User: What is the target, and where does the binder sit?

Reply: It is an antitoxin SocA-like Panacea domain-containing protein from Fusobacterium, possibly just one domain of it. The site combines helices and loops rich in aromatic side chains, and the 74-residue minibinder lays two helices across it. Every structure and binding effect here is a computational prediction, with no experimental measurement behind it.

User: The target sequence is: MSNLDKICSLIFYKDNNISNLVLQKLLYFIQAYSLVKYGKEAFTEEIEAWMYGPVVPEAYYNVKNNNNFYKNNDYQMLDEKTSGIVEEVVDVFGKINPFVLVDLTHSYSPWKNAWENIGWNAIIDTKDIAEYHRERGNENNGSIF

The starting binder is: SNLSRKEIKKLDKITRDILFPIAMIELKEVVENSGGNSDAVDKLFDAVHEVEQVLKKVFDELLDDVDDDDDDDD

Structure prediction before any mutation:
Amino acid sequence: MSNLDKICSLIFYKDNNISNLVLQKLLYFIQAYSLVKYGKEAFTEEIEAWMYGPVVPEAYYNVKNNNNFYKNNDYQMLDEKTSGIVEEVVDVFGKINPFVLVDLTHSYSPWKNAWENIGWNAIIDTKDIAEYHRERGNENNGSIF
Amino acid sequence: SNLSRKEIKKLDKITRDILFPIAMIELKEVVENSGGNSDAVDKLFDAVHEVEQVLKKVFDELLDDVDDDDDDDD
Repeated sequence: MSNLDKICSLIFYKDNNISNLVLQKLLYFIQAYSLVKYGKEAFTEEIEAWMYGPVVPEAYYNVKNNNNFYKNNDYQMLDEKTSGIVEEVVDVFGKINPFVLVDLTHSYSPWKNAWENIGWNAIIDTKDIAEYHRERGNENNGSIF
Repeated sequence: SNLSRKEIKKLDKITRDILFPIAMIELKEVVENSGGNSDAVDKLFDAVHEVEQVLKKVFDELLDDVDDDDDDDD
């Protein structure tokens, strides 16, 4: 059982009716937060640049194929540091208009670099995510988003 | 067979960076004006991704159809 499975389980526990699009934006914010705060990935699965922003295809297809896939108790096995990140990201972003979240992630260079310079559905480099959001935090009094 | 590899890559980039994004901007407004419920949002998300996959496949196939002898751009 991956950390991605536990993270998605916690997200659906906190918001049972979350859309797949919002789920994907929250996963990006969780990964960025973990990389900046703890210097490590919250999950190892790839993030791709899609038209509507960053997507974790594994989570996307799991939800698309079965919208109950993550409605389970897997979140109970998630470590406390990662659980804290997930809860904060869901609380801050989970009710924001999905297309506002898309526009926000479009404004970040990790998505732009992958989409514009590499191609359709290109993998977003986690080093780009870490560097960009760390620099953003330095410029915005610790606010990395 | 009438398009060079360079011409196909140029069309791919214009489509990806300009034409596809412009066309998709108006579609999200339709969903937002309908109240933007979770199901409508995800139907649009799925449909847009399916178009992305088709366009990627079309450009990959166009590049595959061009013989390696025409590979003069990078």

Each candidate is compared with the incumbent, the best design so far. Binder D12, in helix 1, hydrogen-bonds to target W120. What does D12→N do to the strength of the complex?

Reply: Nothing notable is predicted, so the starting design remains the incumbent. Asparagine keeps the hydrogen bond, which suggests that this contact does not need a negative charge.

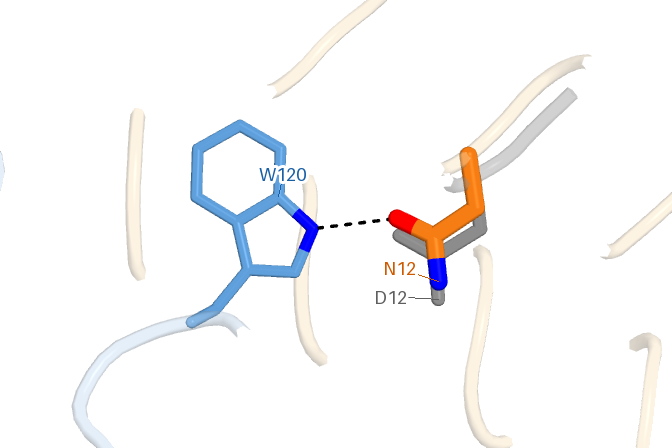
D12→N beside target W120, with the old side chain gray, the new one orange and target residues blue. Each close-up shows one of several predicted models, with close polar atoms joined by dashes; the text follows the consensus of the predictions, so the two can differ.

User: In helix 2, binder H49 touches target W50 and hydrogen-bonds to Y61. Binder E52 lies against target W50, M51 and W120, hydrogen-bonding to N121 and the M51 backbone. Does H49→Y/E52→M gain or lose affinity?

Reply: It loses a great deal of predicted affinity. The tyrosine keeps histidine's contacts and adds packing against target Y60 and Y61. Methionine still touches W50 and W120 but cannot reproduce glutamate's hydrogen bonds. That is a plausible cause, though the pair does not isolate it.

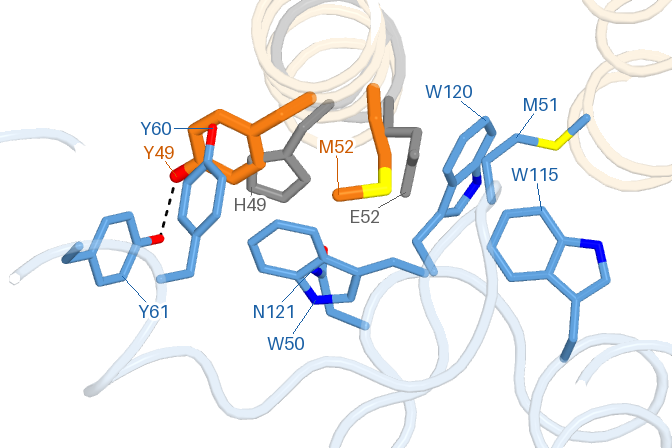
H49→Y/E52→M among target W50, M51, Y60, Y61, W120 and N121.

User: Binder K28 and E32, in helix 1, both touch target F99, and K28 forms a salt bridge with target D103. Tell me whether K28→R/E32→K leaves binding better or worse.

Reply: Neither; predicted binding looks about equal, and the incumbent stays. Arginine preserves both of lysine's contacts, as suits another long, positive side chain. The new K32 only grazes target N97 and F99.

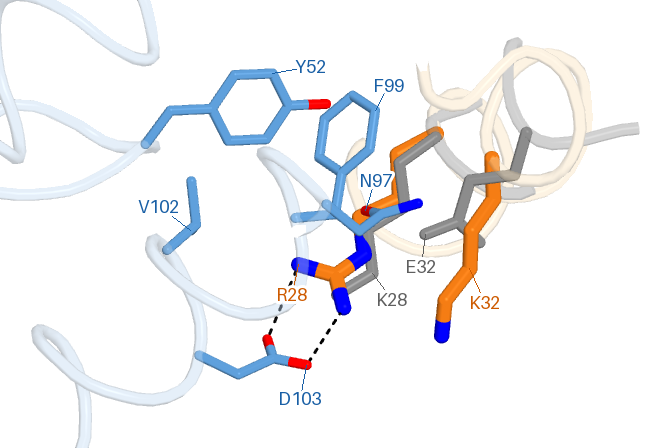
K28→R/E32→K near target N97, F99 and D103.

User: Any binding penalty from E32→W alone, replacing the glutamate that rests against target F99?

Reply: None is predicted, and no bonus either, so it is not kept. Tryptophan spreads across target N97, P98 and F99 to no apparent benefit. Position 32 seems to tolerate very different side chains.

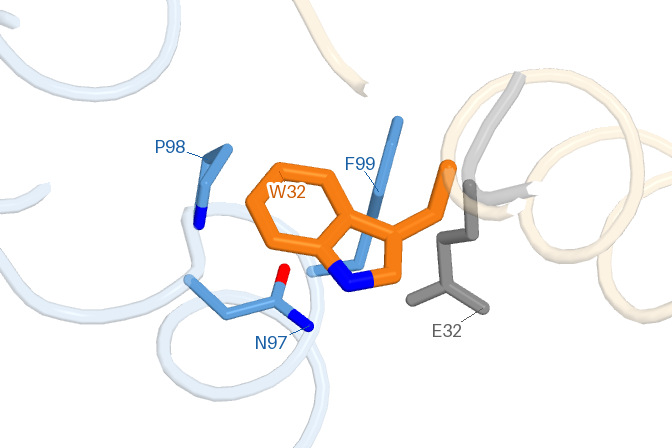
E32→W beside target N97, P98 and F99.

User: Binder F20, in helix 1, touches target M51, W115 and W120, while binder Q53, in helix 2, hydrogen-bonds to target Y61. Assuming F20→L/Q53→L were built, would it beat the incumbent?

Reply: Most likely, yes, according to the prediction, and it becomes the incumbent. Binder L20 meets target M51 and H106, while L53 merely brushes Y61 and N121. Binder L19 and A23 now reach target M51, and the A23 backbone hydrogen-bonds to target Y52. The smaller leucine at 20 may let helix 1 settle differently, but neither replacement can be credited alone.

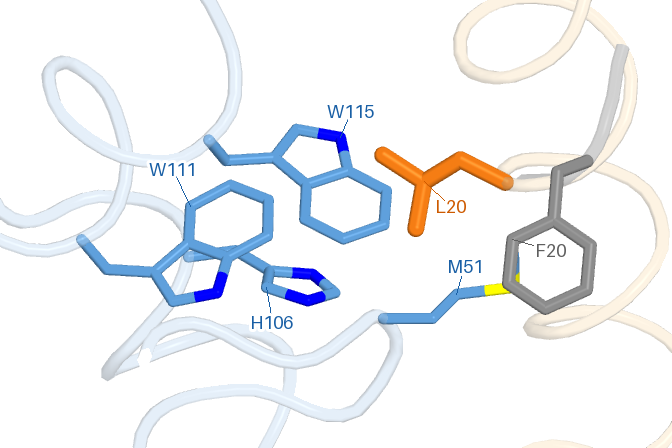
F20→L with target M51, H106, W111 and W115, the old binder overlaid on the new pose.

User: Binder H49 now contacts target W50 and Y60 and hydrogen-bonds to Y61. Can H49→D be regarded as beneficial for engaging the target?

Reply: No, it is predicted to be highly detrimental. Aspartate hydrogen-bonds to both target tyrosines, yet binder L19 and A23 lose their contacts. A small, charged group may suit this aromatic patch less well than a ring does, even with an extra hydrogen bond.

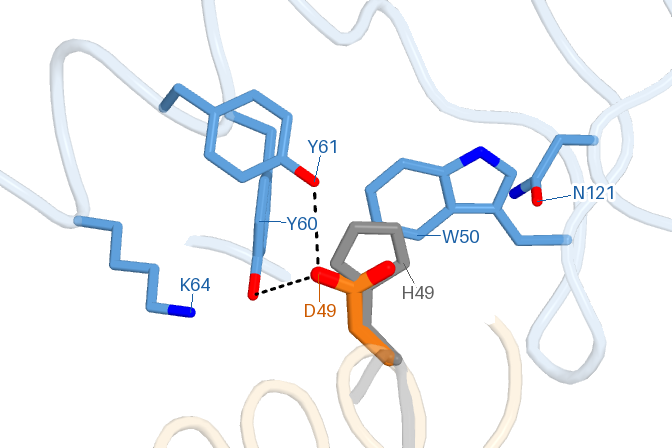
H49→D among target W50, Y60 and Y61.

User: Binder K28 now touches only target F99, while E52 still hydrogen-bonds to target N121 and the M51 backbone. What does K28→I/E52→D do to the strength of the complex?

Reply: It weakens it greatly in the prediction, and no reliable binding arrangement emerges, so the new contacts are unknown. Aspartate has glutamate's charge with one carbon less of reach and might fall short of its partners, but the isoleucine could also contribute.

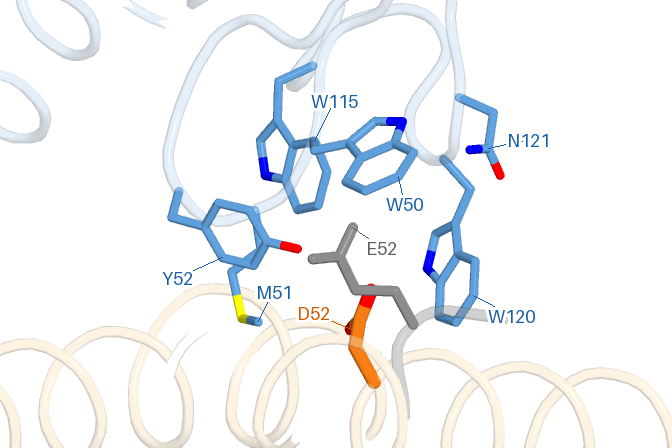
E52→D with target W50, M51, W120 and N121.

User: Binder A23, in helix 1, sits against target M51 and Y52, with a backbone hydrogen bond to the latter. K28 rests on target F99. Does A23→R/K28→L gain or lose affinity?

Reply: Predicted affinity falls sharply. Leucine still touches F99, but arginine finds no stable partner, and binder L27 loses contact with target L21. A long, charged side chain may not fit where alanine sits so close, though the two effects cannot be separated.

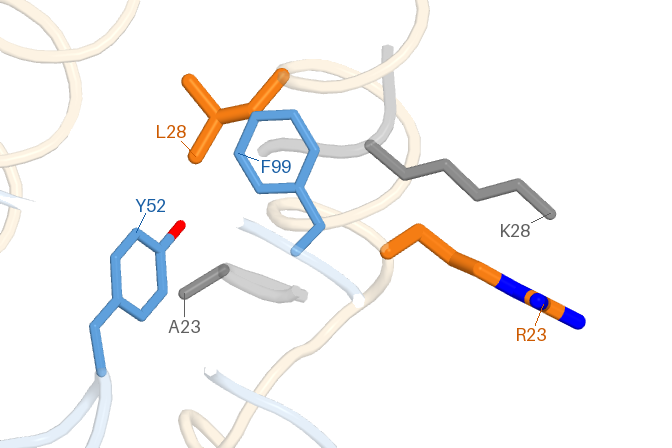
A23→R/K28→L near target Y52 and F99, with the old binder superimposed on the new pose.

User: Binder D12 hydrogen-bonds to target W120, and E52 to N121 and the M51 backbone. Does D12→S/E52→Q leave binding better or worse?

Reply: Much worse, as modelled. Serine and glutamine both keep those hydrogen bonds. Glutamine trades contact with target W50 for W115, and binder L19 and A23 disengage. Glutamate's charge may make its hydrogen bonds stronger than an amide's, but the contacts explain little of the drop, and serine may share responsibility.

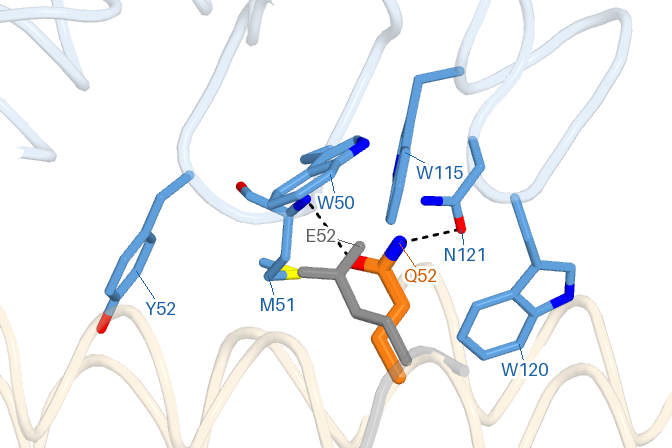
E52→Q among target W50, M51, W115, W120 and N121.

User: Binder R16, in helix 1, lies along target W115, G119 and W120 and hydrogen-bonds to the backbone of W115 and E116. Any binding penalty from R16→W?

Reply: Yes, a penalty is predicted. The new ring touches both target tryptophans but gives up G119 and the backbone hydrogen bonds, and binder D12 loses its bond to W120. Arginine probably fits because it offers both packing surface and hydrogen-bond donors at the end of a flexible chain.

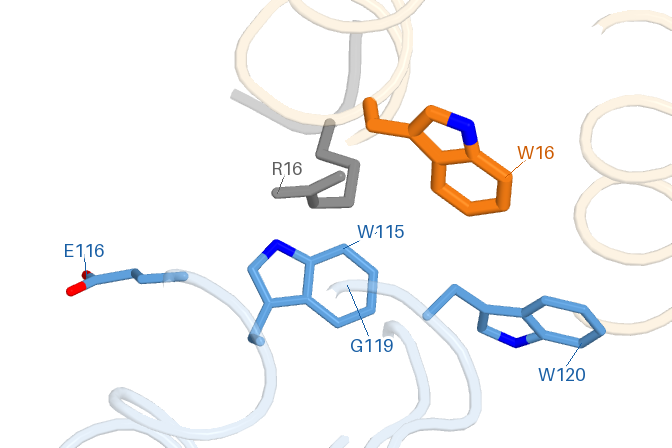
R16→W beside target W115, E116, G119 and W120.

User: Binder E52 nestles against target W50, M51 and W120, bonding to N121 and the M51 backbone. If E52→I were built alone, would it beat the incumbent?

Reply: Probably not; it is expected to fall far short. Isoleucine touches target M51 and W120 but loses W50 and the hydrogen bonds. This isolates position 52 and suggests that hydrophobic contact cannot stand in for glutamate's polar interactions.

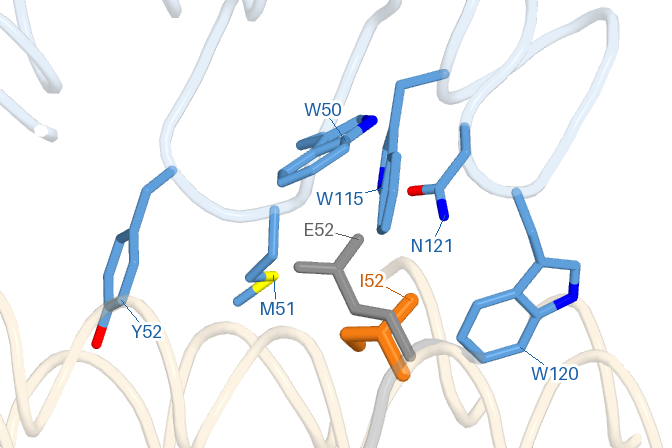
E52→I among target W50, M51, W120 and N121.

User: Binder L27, in helix 1, contacts target L21, Y52, F99 and V102. Binder K56, in helix 2, touches target W120. Can L27→K/K56→V be regarded as beneficial?

Reply: No, the prediction is strongly unfavorable. The binder shifts position, K27 has no lasting contact, and V56 ends up against target F99. Putting a charge into leucine's hydrophobic patch is a likely cause, although shortening residue 56 may matter too.

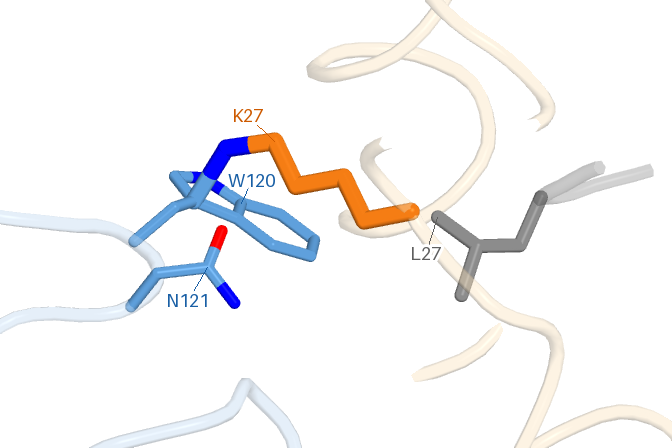
L27→K with target W120 and N121, the old binder overlaid on the new pose.

User: Binder M24, in helix 1, reaches target Y52, F99, V102, D103 and H106. What does M24→F do to the strength of the complex?

Reply: Nothing notable in the prediction, so methionine stays. Phenylalanine only skims target Y52, and binder L19 and A23 lose their contacts. Meanwhile binder K13, L20 and E32 gain contacts with target E116, W120 and F99, respectively. These may compensate, but the contacts do not clearly explain the tie.

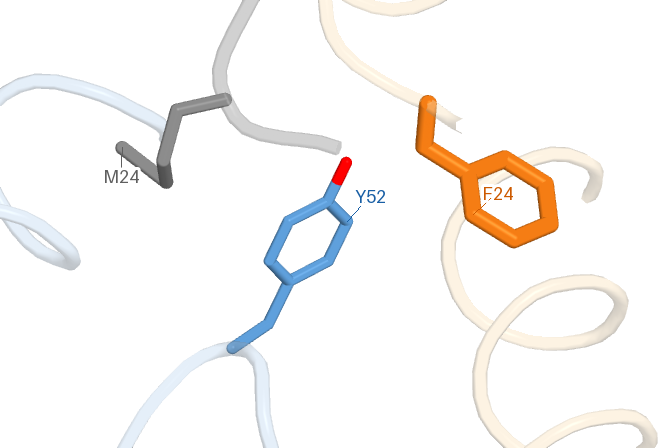
M24→F near target Y52, with the old binder superimposed on the new pose.

User: Binder L55, in helix 2, leans on target W120. Does L55→M gain or lose affinity?

Reply: It gains predicted affinity and becomes the incumbent, carrying F20→L/Q53→L with it. Methionine keeps the W120 contact, and binder L20 now also reaches target W111. A flexible, sulfur-containing chain may fit the tryptophan ring better than branched leucine does.

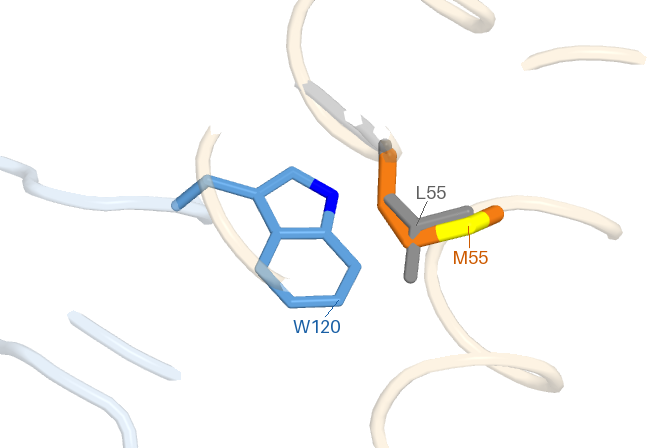
L55→M beside target W120.

User: Binder E52 retains its contacts with target W50, M51, W120 and N121. Tell me whether E52→Y leaves binding better or worse.

Reply: Far worse, by the prediction. Tyrosine touches target M51, W115, W120 and N121 and hydrogen-bonds to the N121 backbone, but loses W50 and the bond to the M51 backbone. Together with the other replacements here, this suggests a need for both glutamate's length and its charged tip.

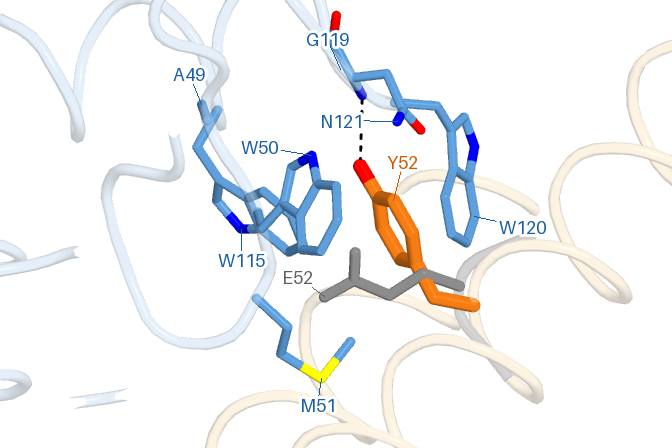
E52→Y among target W50, M51, W115, W120 and N121.

User: Binder R16 now hydrogen-bonds to the target W115 backbone and touches W115, G119 and W120. Any binding penalty from R16→L?

Reply: Yes, the model predicts one. Like tryptophan at this position, leucine keeps contact with target W115 and W120 but loses G119 and the backbone hydrogen bonding. Hydrophobic surface apparently does only part of arginine's job.

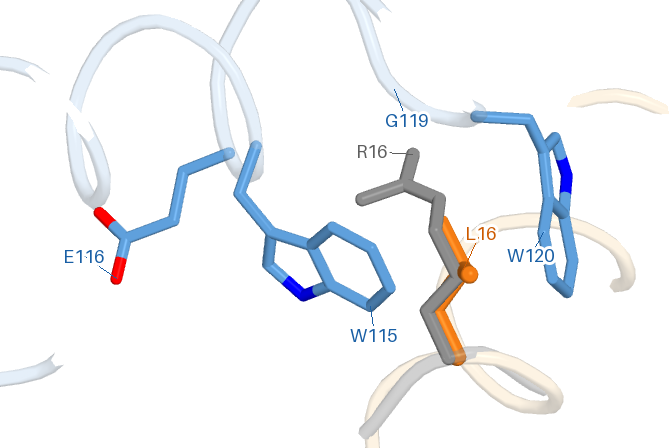
R16→L beside target W115, G119 and W120.

User: Binder S4, in a loop, has no regular target contact, and T15, in helix 1, just grazes target W120. Would S4→T/T15→V beat the incumbent if built?

Reply: Probably not; its predicted binding is much weaker. T4 makes no consistent contact either, while V15 presses against W120. Binder L19 loses target M51, and L20 trades H106 and W111 for W120. Helix 1 may sit differently, but the contacts do not explain so large a loss or show which replacement causes it.

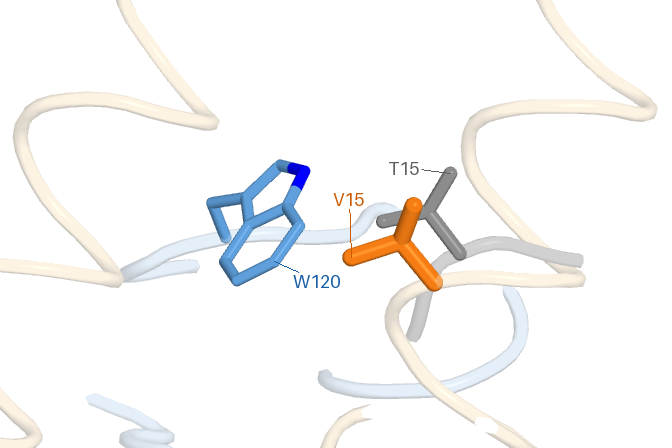
T15→V beside target W120.

User: Which design comes out best overall?

Reply: The one carrying F20→L/Q53→L/L55→M, which is predicted to bind far better than the start and has a confidently modelled interface.

Its sequence is: SNLSRKEIKKLDKITRDILLPIAMIELKEVVENSGGNSDAVDKLFDAVHEVELVMKKVFDELLDDVDDDDDDDD

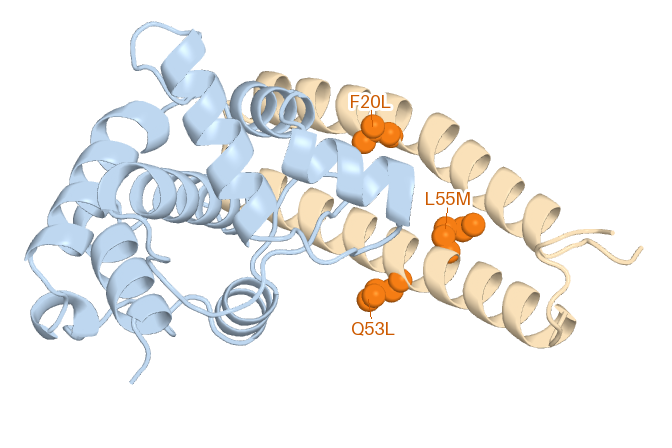
The whole final complex, with the target pale blue, the binder pale orange and side chains that differ from the start as orange spheres.

User: What does this target want from a binder?

Reply: The predictions favor polar anchors set among hydrophobic contacts. The clearest is binder E52, bonding to target N121 and the M51 backbone; every candidate replacing it fares far worse. They also favor arginine at 16 against the target W115 backbone, histidine over aspartate at 49, and methionine over leucine at 55 against target W120.

In helix 1, they favor leucine at 20, a small residue at 23 and a hydrophobic one at 27, though that evidence comes from paired replacements. Binder F45 lies among target L21, W50, Y52 and Y60, and S38, D42 and D46 supply hydrogen bonds, but these positions are untested. Position 32 looks tolerant, and asparagine at 12 and phenylalanine at 24 appear neutral.

The predictions argue against trading the polar anchors for hydrophobic bulk, and probably against long, charged side chains at 23 or 27, where helix 1 meets the target's hydrophobic surface.